The starting design is a 90-residue, mostly helical minibinder, modelled against 1-acylglycerol-3-phosphate O-acyltransferase from Actinomycetota, an enzyme that makes phosphatidic acid from its lyso form. Its first helix lies along a greasy helical face of the target, its third helix runs beside a tryptophan and a nearby proline-glycine loop, and its acidic C-terminal end sits among basic residues. Everything said here about structure and binding comes from a structure predictor; none of it has been measured in a laboratory.

Target sequence: MVAAPDFRAGSRSNSPLSTPNHPGDTNVYRTLARVCGAVFRATIEETWDDATQLPVNGGVLVVANHVTNLDTLMLGRYLIWSGRWPRYLGKAELWKVPGIGWLGDRCGQIPVHRGTDKAADSLQPAKQALREGQCVAIFPEGHRTTDPGRWPDPKGRTGAARLALATGVPVVPVAHWGTHEIFPAKGFSLPRLWPRKHVEIKMGDPVDLGGLDDPDDREQVREATRRIMVTITSLVAELRGEPAPAC
Starting binder sequence: GPTEEDLEDLVMLNVVLFLMVYFAFDGKEAKKILKKLNKFFKKKIKKAMKQLPGLSEETKEMIEQMEKFNKLMTDDDFDLDDYMDDDDDN

A model of the two together, with the target as the first chain:
């Protein structure tokens, strides 16, 4: 694995900040990416792979483990520098928060409403984004991990599986490890800024969803979810250098 | 003098640092730090705005949204986590 690229000028003549590939080109998203990049570059030592599994174009669903509230910004930076501007699924209530909701809209993020009657319909904007060739990102756990060892929740939520089966797009897993050393889960101590904490990010081969094609079949959705979570957990185990705990 | 891009970067830095502080510290300690950061950024942003006649509508809206965000994040009764946690229903 190699150190994360510096988003400043230099060997990266094709800065991803100049060519967003999601609907609408927005100065706000580029400004956010530039500022986050500078802050993370100054405060975190990042190690990235080459992300060669990320398709250059076409719909792709990125699935990742979730450990801290800032994972969205860190993973977003990784994906942007790997060639794709992600559109995250976020809880619709966040759009009611002044500033955050505006930022979400300007960056092309996708609000999701939760409900028992129309759960599949709440994903229609994400399905459409994927069918239009966009990169959509989701944390299948639906929350930051509550595991004391910070392993992914093995059950997962079904949204990622439903999107994958409905659209047929590749599902690309991404794992990260190390952010908990910067931002403790409890948040009761100062972040440790020296020495810079090490964060690793790794992309895996697309999740094998062979034999599954029906987003309305509960058993197929459950199995797709299991495969997604197992794949993410295996990547986390690789980054941590230790086996995942048994379910 | 500052450019309009410098002002946009300053506004976005305010937002990023607020989020980092909010998630890095205990709720009451975070609020104390955020109130100090609010005063610092409010002063810096106002100074930069005085040096930049004719701001674009997008930049004006960004500043307005940042001010609303900062007001909420420094409100002792506001908790951003209430908006971020998903329901655990399967």
């Amino acid at each position: 694995m190699v150190a994360a690229p510096d988003f400043r000028a230099g060997s990266r003549s094709n800065s991803p900040l100049s060519t967003p590939n999601h609907p609408g080109d927005t100065n706000v998203y580029r400004t956010l990416a530039r500022v986050c990049g500078a802050v993370f570059r100054a405060t975190i030592e990042e190690t990235w792979d080459d992300a060669t599994q990320l398709p250059v174009n076409g719909g792709v669903l990125v699935v990742a483990n979730h450990v801290t509230n800032l994972d969205t910004l860190m993973l977003g930076r990784y994906l942007i520098w790997s060639g794709r501007w992600p559109r995250y699924l976020g809880k619709a209530e966040l759009w009611k928060v002044p500033g955050i909701g505006w930022l979400g809209d300007r960056c092309g993020q996708i609000p999701v409403h939760r409900g028992t009657d129309k759960a599949a319909d709440s994903l229609q904007p994400a399905k459409q984004a994927l069918r239009e060739g966009q990169c959509v990102a989701i944390f299948p756990e639906g929350h930051r991990t509550t595991d004391p060892g910070r392993w992914p929740d093995p059950k997962g939520r079904t949204g990622a599986a439903r999107l994958a089966l409905a659209t047929g797009v590749p599902v690309v897993p991404v794992a990260h490890w190390g952010t908990h050393e910067i931002f403790p889960a409890k948040g009761f101590s100062l972040p440790r800024l020296w020495p810079r904490k090490h964060v690793e990010i790794k992309m895996g081969d697309p999740v094998d969803l062979g034999g599954l094609d029906d987003p309305d079949d509960r058993e197929q959705v459950r199995e797709a979810t299991r495969r997604i979570m197992v794949t993410i957990t295996s990547l986390v185990a690789e980054l941590r250098g230790e086996p995942a705990p048994a379910c | 003098g500052p450019t309009e891009e410098d002002l946009e970067d300053l506004v976005m830095l305010n937002v990023v640092l607020f989020l980092m502080v909010y998630f890095a510290f205990d709720g009451k300690e975070a609020k104390k730090i955020l109130k100090k950061l609010n005063k610092f950024f409010k002063k810096k942003i106002k100074k930069a705005m005085k040096q930049l006649p004719g701001l674009s509508e997008e930049t004006k809206e960004m500043i307005e949204q940042m001010e609303k965000f900062n007001k909420l994040m420094t409100d002792d009764d506001f908790d951003l986590d209430d908006y971020m946690d998903d329901d655990d229903d399967n």

In the starting pose, binder residues Met12, Leu13, Val16 and Met20 on helix 1 cover target residues such as Val35 and Val39, while binder Asp9 forms a salt bridge with target Arg34. On helix 3, binder Glu61, Met62 and Gln65 meet target Trp102, and Phe69 reaches target Ile100. Near the C-terminus, binder Asp85 and Asp86 pair with target Arg144 and Arg114. This design is the first current lead.

The first variant carries Phe78 to His, in the loop before helix 4. Phe78 rests against target Val97. Under this mutation, interaction with the target is predicted to be unaffected, and the current lead stays. His78 has no lasting contact with the target. Binder Leu80 and Tyr83 still cover Val97, which may be why the loss of one aromatic ring costs so little.

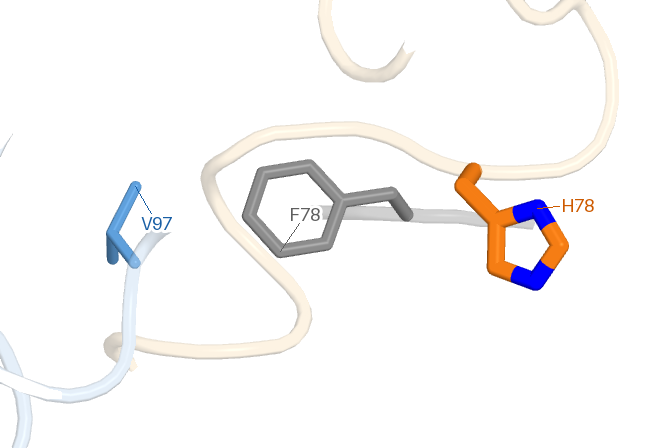
Phe78 to His beside target Val97, with the old side chain in gray, the new one in orange and the target in blue. The close-ups each come from a single predicted structure, whose polar contacts are dashed; a bond that most other predictions lack is treated as absent in the text.

Next comes Glu58 to Arg on helix 3. Glu58 packs against target Val28. There is reason to expect that this mutation makes binding neither stronger nor weaker, so the lead is unchanged. Arg58 keeps the contact with Val28 and adds one with target Asn27. Arginine's long carbon chain can probably stand in for glutamate's here, whichever charge sits at its end.

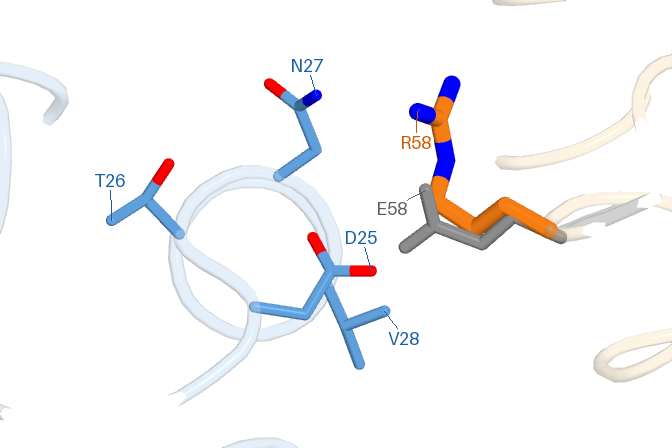
Glu58 to Arg near target residues Asp25, Thr26, Asn27 and Val28.

The next variant is Phe23 to Glu, near the end of helix 1. Phe23 packs on target Asn69 and Leu70. The mutation is predicted to be favorable for binding, by a plain margin, and the variant becomes the current lead. Glu23 hydrogen-bonds to both the side chain and the backbone of Asn69, and it touches Leu70 and Phe183 as well. A likely reason is that a carboxylate suits polar Asn69 better than a phenyl ring does. Elsewhere, binder Asp81 gains a salt bridge with target Arg144, and binder Glu58 gains a hydrogen bond to target Asn27.

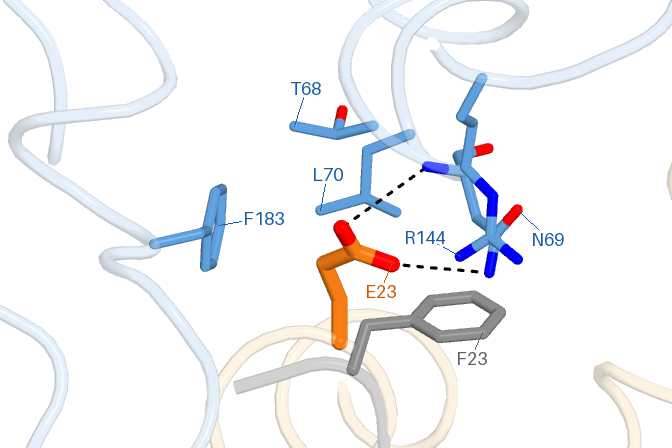
Phe23 to Glu among target residues Thr68, Asn69, Leu70, Arg144 and Phe183.

A double variant then pairs Glu5 to Tyr on helix 1 with Glu58 to Gln on helix 3. In the current lead, Glu5 forms a salt bridge with target Arg34, and Glu58 bonds to target Asn27 and packs on Val28. After the two mutations, the binder is predicted to show parity in affinity with the current lead, which stays in place. Tyr5 finds no stable partner, and Gln58 makes only glancing contacts, including with Asn27 and Val28. Binder Asp9 still pairs with Arg34, which may cushion the loss of Glu5's charge.

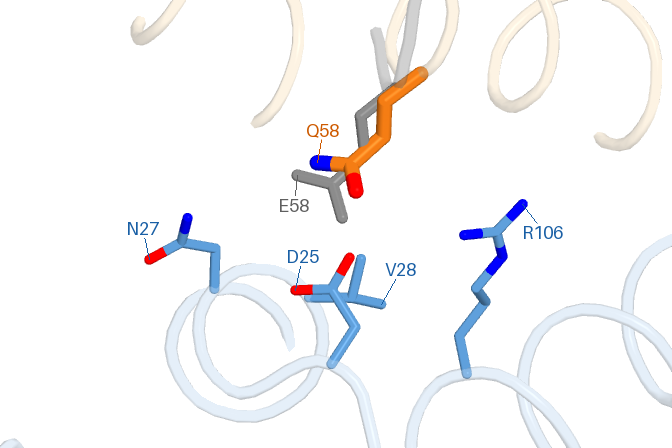
Glu58 to Gln near target residues Asp25, Asn27, Val28 and Arg106.

Another double variant, Gln65 to Leu with Phe69 to Asn, changes two helix 3 positions. The side chain of Gln65 hydrogen-bonds to the backbone of target Gly99 and packs on Trp102, while Phe69 packs on target Ile100. Introducing both mutations is predicted to lower the binder's affinity for the target by a large margin, so the lead is kept. Leu65 holds on to Trp102 and meets Pro98, but its side chain cannot hydrogen-bond. The new asparagine touches Pro98 and Gly99 and leaves Ile100, for which it is probably too small and polar. The pair does not show which change costs more.

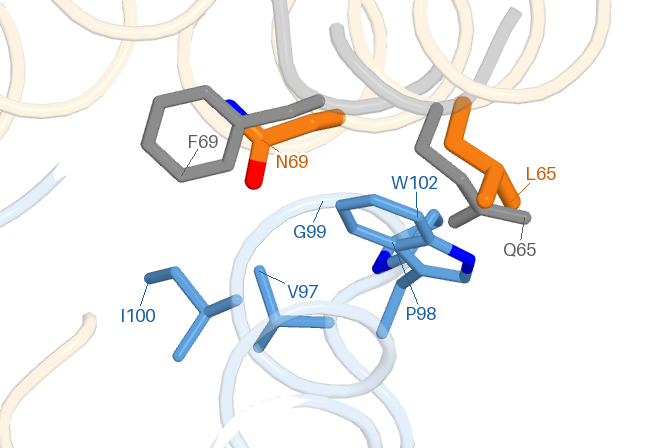
Gln65 to Leu and Phe69 to Asn near target residues Val97, Pro98, Gly99, Ile100 and Trp102.

Glu5 to Asp and Glu8 to Asn are made together on helix 1. Glu5 has its salt bridge with target Arg34, and Glu8 hydrogen-bonds to target Asn27. Under this double variant, interaction with the target is expected to be unaffected, and the lead does not change. Asp5 loses touch with Arg34, and Asn8 only brushes Asn27 and Thr31. Both new side chains are one carbon shorter, which probably explains the lost reach, though the prediction attaches no clear cost to it.

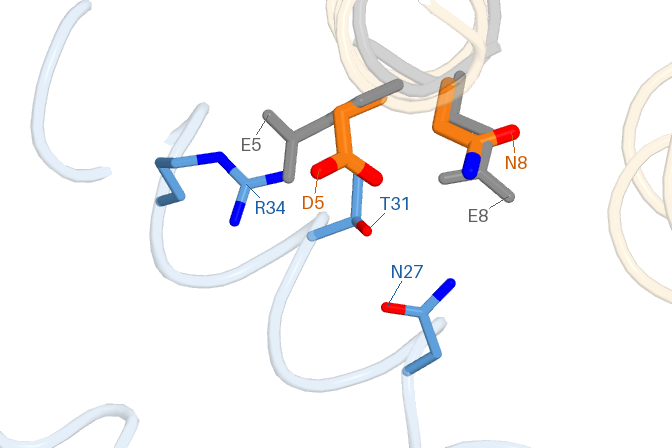
Glu5 to Asp and Glu8 to Asn near target residues Asn27, Thr31 and Arg34.

In the loop after helix 1, the next variant has Asp26 to Lys. Asp26 only skims target Gly187. There is reason to expect that this mutation makes binding neither stronger nor weaker, and the lead stays. Lys26 places a positive charge near target Arg144, which is not ideal on charge grounds. The position probably lies too far out on the margin for that to matter much.

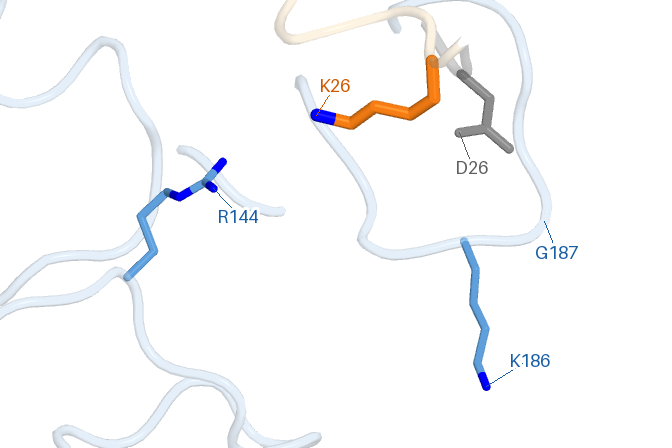
Asp26 to Lys near target residues Arg144, Lys186 and Gly187.

Position 23 comes up again with Glu23 to Ile. In the current lead, Glu23 bonds to the side chain and backbone of target Asn69 and packs on Leu70 and Phe183. The mutation is predicted to be unfavorable for binding, a plain loss, so Glu23 stays. Ile23 still packs on Asn69 and Phe183, but both hydrogen bonds are gone, since its side chain has no polar group. As a single change, this supports the view that polarity matters here.

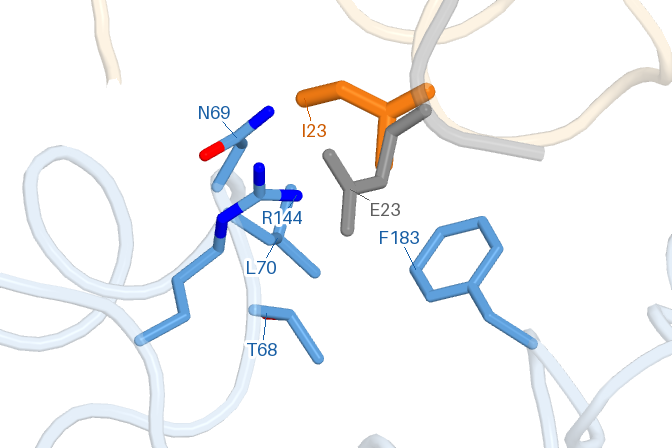
Glu23 to Ile among target residues Thr68, Asn69, Leu70, Arg144 and Phe183.

Glu29 to Lys falls on helix 2, where Glu29 has no stable contact with the target. After this mutation, the binder is predicted to show parity in affinity with the current lead, which is retained. Lys29 merely grazes target Leu190. A charged side chain has little to gain from a greasy leucine, so the flat result is unsurprising.

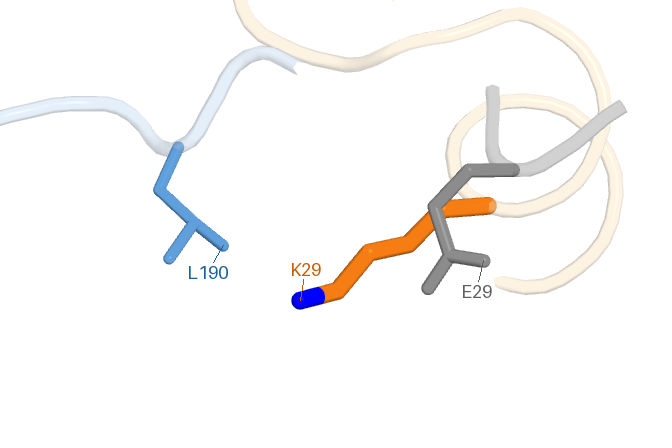
Glu29 to Lys near target Leu190.

The next double variant combines Glu23 to Asp with Gln65 to Trp. Glu23 bonds to target Asn69, and the Gln65 side chain bonds to the backbone of target Gly99 while packing on Trp102. Introducing the pair is predicted to lower the binder's affinity for the target by a large margin, and the lead is kept. Yet Asp23 still bonds to Asn69 and gains a salt bridge with target Arg144, while Trp65 keeps the Gly99 bond and packs on Trp102 and Leu103. Some contacts elsewhere disappear, including binder Leu80 on target Val97, but the contacts do not account for so large a drop, nor can it be assigned to either mutation.

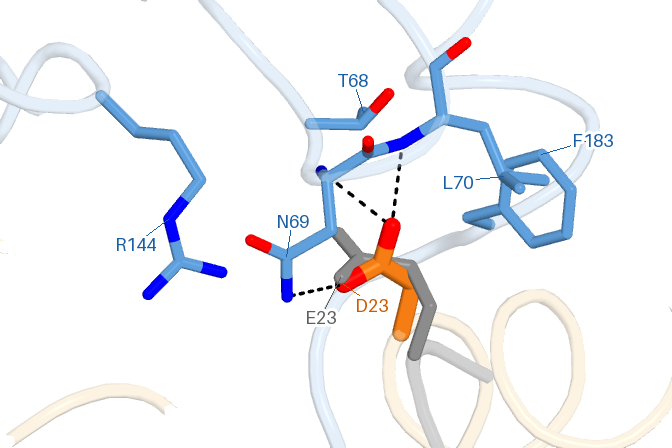
Glu23 to Asp among target residues Thr68, Asn69, Leu70, Arg144 and Phe183.

Asp26 to Pro returns to the loop after helix 1, where Asp26 lightly touches target Gly187. Under this variant, interaction with the target is predicted to be unaffected, so the lead remains as it is. Pro26 has no stable target contact. With so little contact there to begin with, there is probably little to lose.

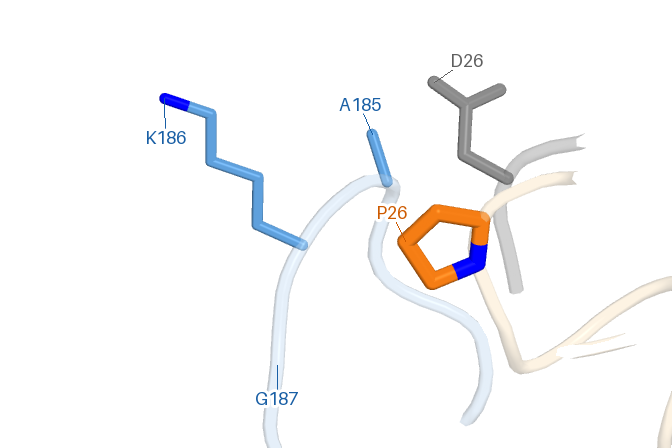
Asp26 to Pro near target residues Ala185, Lys186 and Gly187.

Near the C-terminus, the next mutation is Asp88 to Trp. Asp88 only brushes target Arg114 and Arg157. There is reason to expect that the change makes binding neither stronger nor weaker, and the lead stands. Trp88 nevertheless packs on target Val112, Arg114 and Ile138, and its side chain hydrogen-bonds to the backbone of Gly142. Removing a negative charge near two arginines may offset these additions.

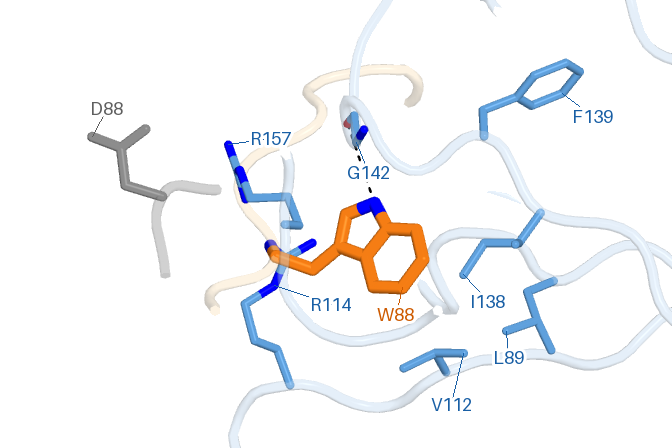
Asp88 to Trp, with the old binder laid onto the new pose, near target residues Leu89, Val112, Arg114, Ile138, Phe139, Gly142 and Arg157.

Asp85 to Lys changes the loop that follows helix 4. The Asp85 side chain forms a salt bridge with target Arg144, and its backbone hydrogen-bonds to target Lys91. The mutation is predicted to be neutral for binding, leaving the lead unchanged. Lys85 keeps only the backbone bond to Lys91, as its positive charge cannot pair with Arg144. Binder Asp81 still pairs with that arginine, which may soften the loss.

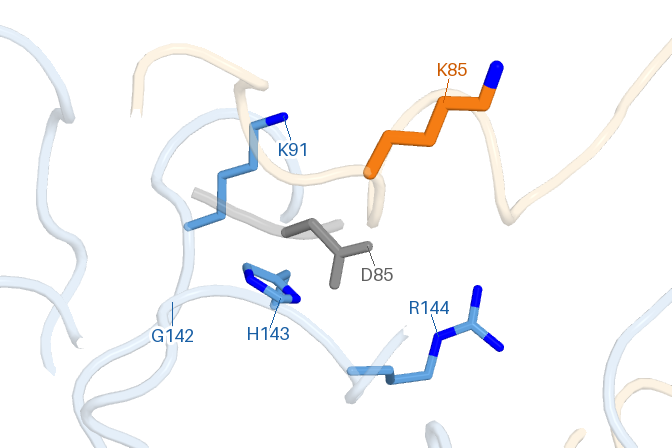
Asp85 to Lys near target residues Lys91, Gly142, His143 and Arg144.

The same position then takes Asp85 to Glu, starting from the same contacts with target Arg144 and Lys91. After this mutation, the binder is expected to show parity in affinity with the current lead, which carries on. Glu85 keeps the salt bridge with Arg144, as its negative charge allows, but the backbone bond to Lys91 is lost. Neither contact looks decisive on its own.

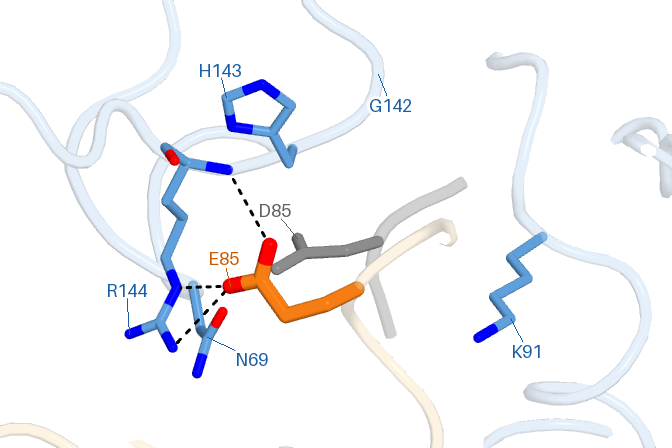
Asp85 to Glu near target residues Asn69, Lys91, Gly142, His143 and Arg144.

The following variant makes Glu5 to Gln and Glu8 to Gln together on helix 1. Glu5 has its salt bridge with target Arg34, and Glu8 its hydrogen bond to target Asn27. Introducing both mutations is predicted to raise the binder's affinity for the target, a plain gain, and the variant becomes the current lead. Gln5 gives up the salt bridge but still packs on Arg34 and now hydrogen-bonds to Asn27 and Thr31, while Gln8 keeps the bond to Asn27. Neutral amides probably suit these uncharged polar residues well. The two mutations are never separated, so the gain belongs to the pair.

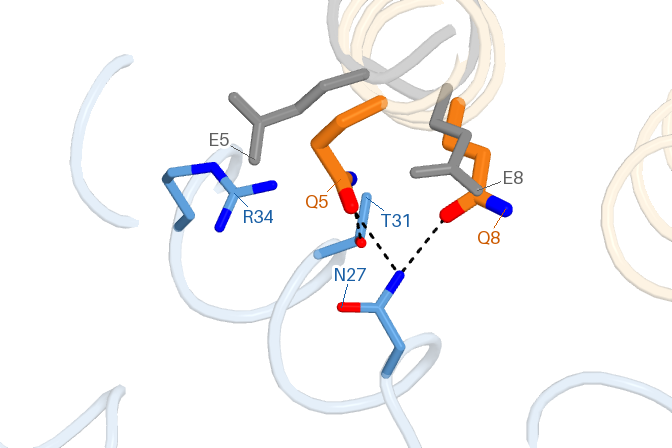
Glu5 to Gln and Glu8 to Gln near target residues Asn27, Thr31 and Arg34.

Tyr22 to Arg, on helix 1, alters a residue that just grazes target Asn69. Under this variant, interaction with the target is predicted to be unaffected, and the lead stays. Arg22 grazes Asn69 in the same way. Its added charge finds no partner on the target, which fits the flat result.

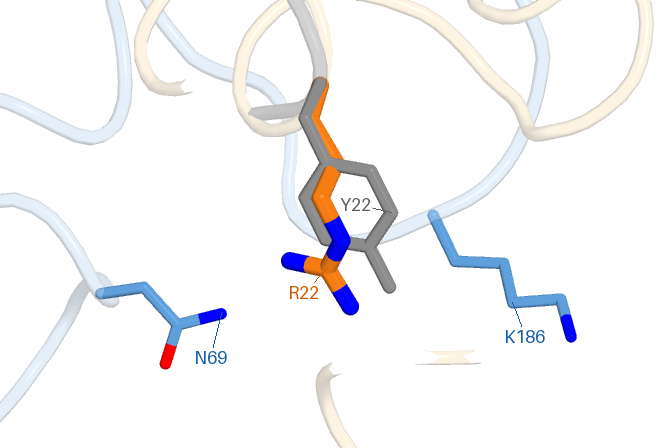
Tyr22 to Arg near target residues Asn69 and Lys186.

The last variant joins Val16 to Leu on helix 1 with Glu58 to Trp on helix 3. Val16 packs on target Val35, Cys36 and Val39, and in this lead Glu58 packs on Val28 and forms a salt bridge with Arg106. There is reason to expect that the pair makes binding plainly weaker, so the lead is kept. Leu16 touches the same three residues as valine did. Trp58 moves onto target Trp102 and loses both of Glu58's contacts, since it carries no charge to offer Arg106. That may contribute, but the two mutations are not tested apart.

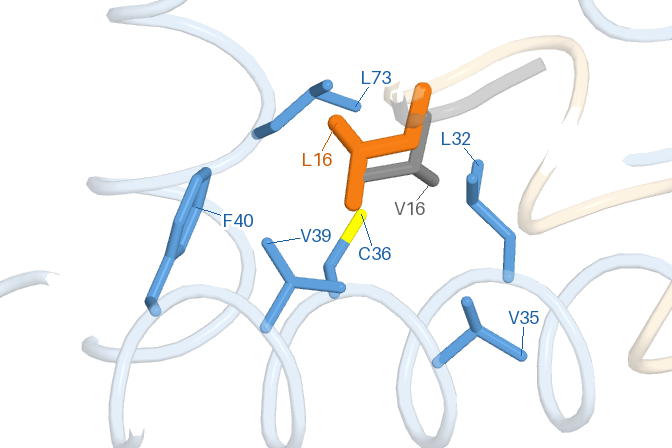
Val16 to Leu near target residues Leu32, Val35, Cys36, Val39, Phe40 and Leu73.

The overall best is therefore the lead carrying Glu23, Gln5 and Gln8, which is predicted to bind better than the starting design.

Final binder sequence: GPTEQDLQDLVMLNVVLFLMVYEAFDGKEAKKILKKLNKFFKKKIKKAMKQLPGLSEETKEMIEQMEKFNKLMTDDDFDLDDYMDDDDDN

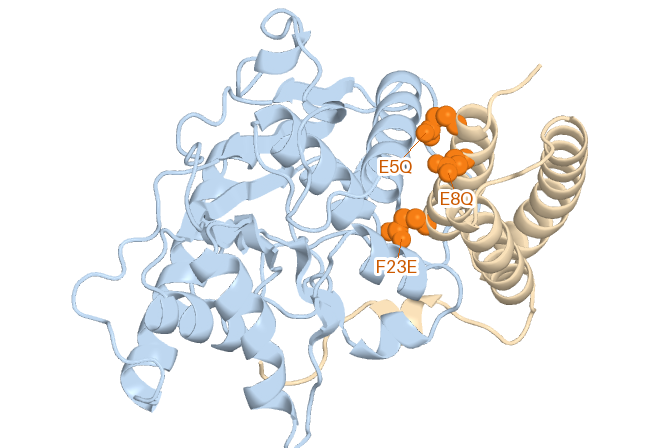
The whole final complex, with the target in pale blue, the binder in pale orange and the side chains that differ from the start as orange spheres.

What the predictions favor against this target is a greasy core with polar residues placed where the target itself is polar. On helix 1, Met12, Leu13, Val16, Leu17 and Met20 supply the hydrophobic side chains that cover target Val35, Val39 and their neighbours. That role is read from the pose, as only Val16 is varied, and only alongside another change.

Position 23 has the clearest lesson. It faces target Asn69 and favors glutamate over both phenylalanine and isoleucine; aspartate remains unresolved, because it is tried only together with Trp65. Positions 5 and 8, facing target Asn27 and Thr31, do best as a pair of glutamines, while the other changes tried there are neutral.

On helix 3, the predictions favor keeping Gln65, which bonds to the Gly99 backbone and packs on Trp102, and Phe69, which covers Ile100. Both variants that alter position 65 are predicted to be much worse, though each carries a second mutation. Position 58 tolerates arginine, and also glutamine in a paired variant; tryptophan there is best treated with caution, as it appears only in a weaker pair.

The acidic C-terminal end suits target Arg144 and Arg157, but no single charge at position 85 seems essential. Positions 22, 26, 29, 78 and 88 give little return for the changes tried. The main things to avoid are greasy side chains facing Asn69 and disruption of the Gln65 and Phe69 patch.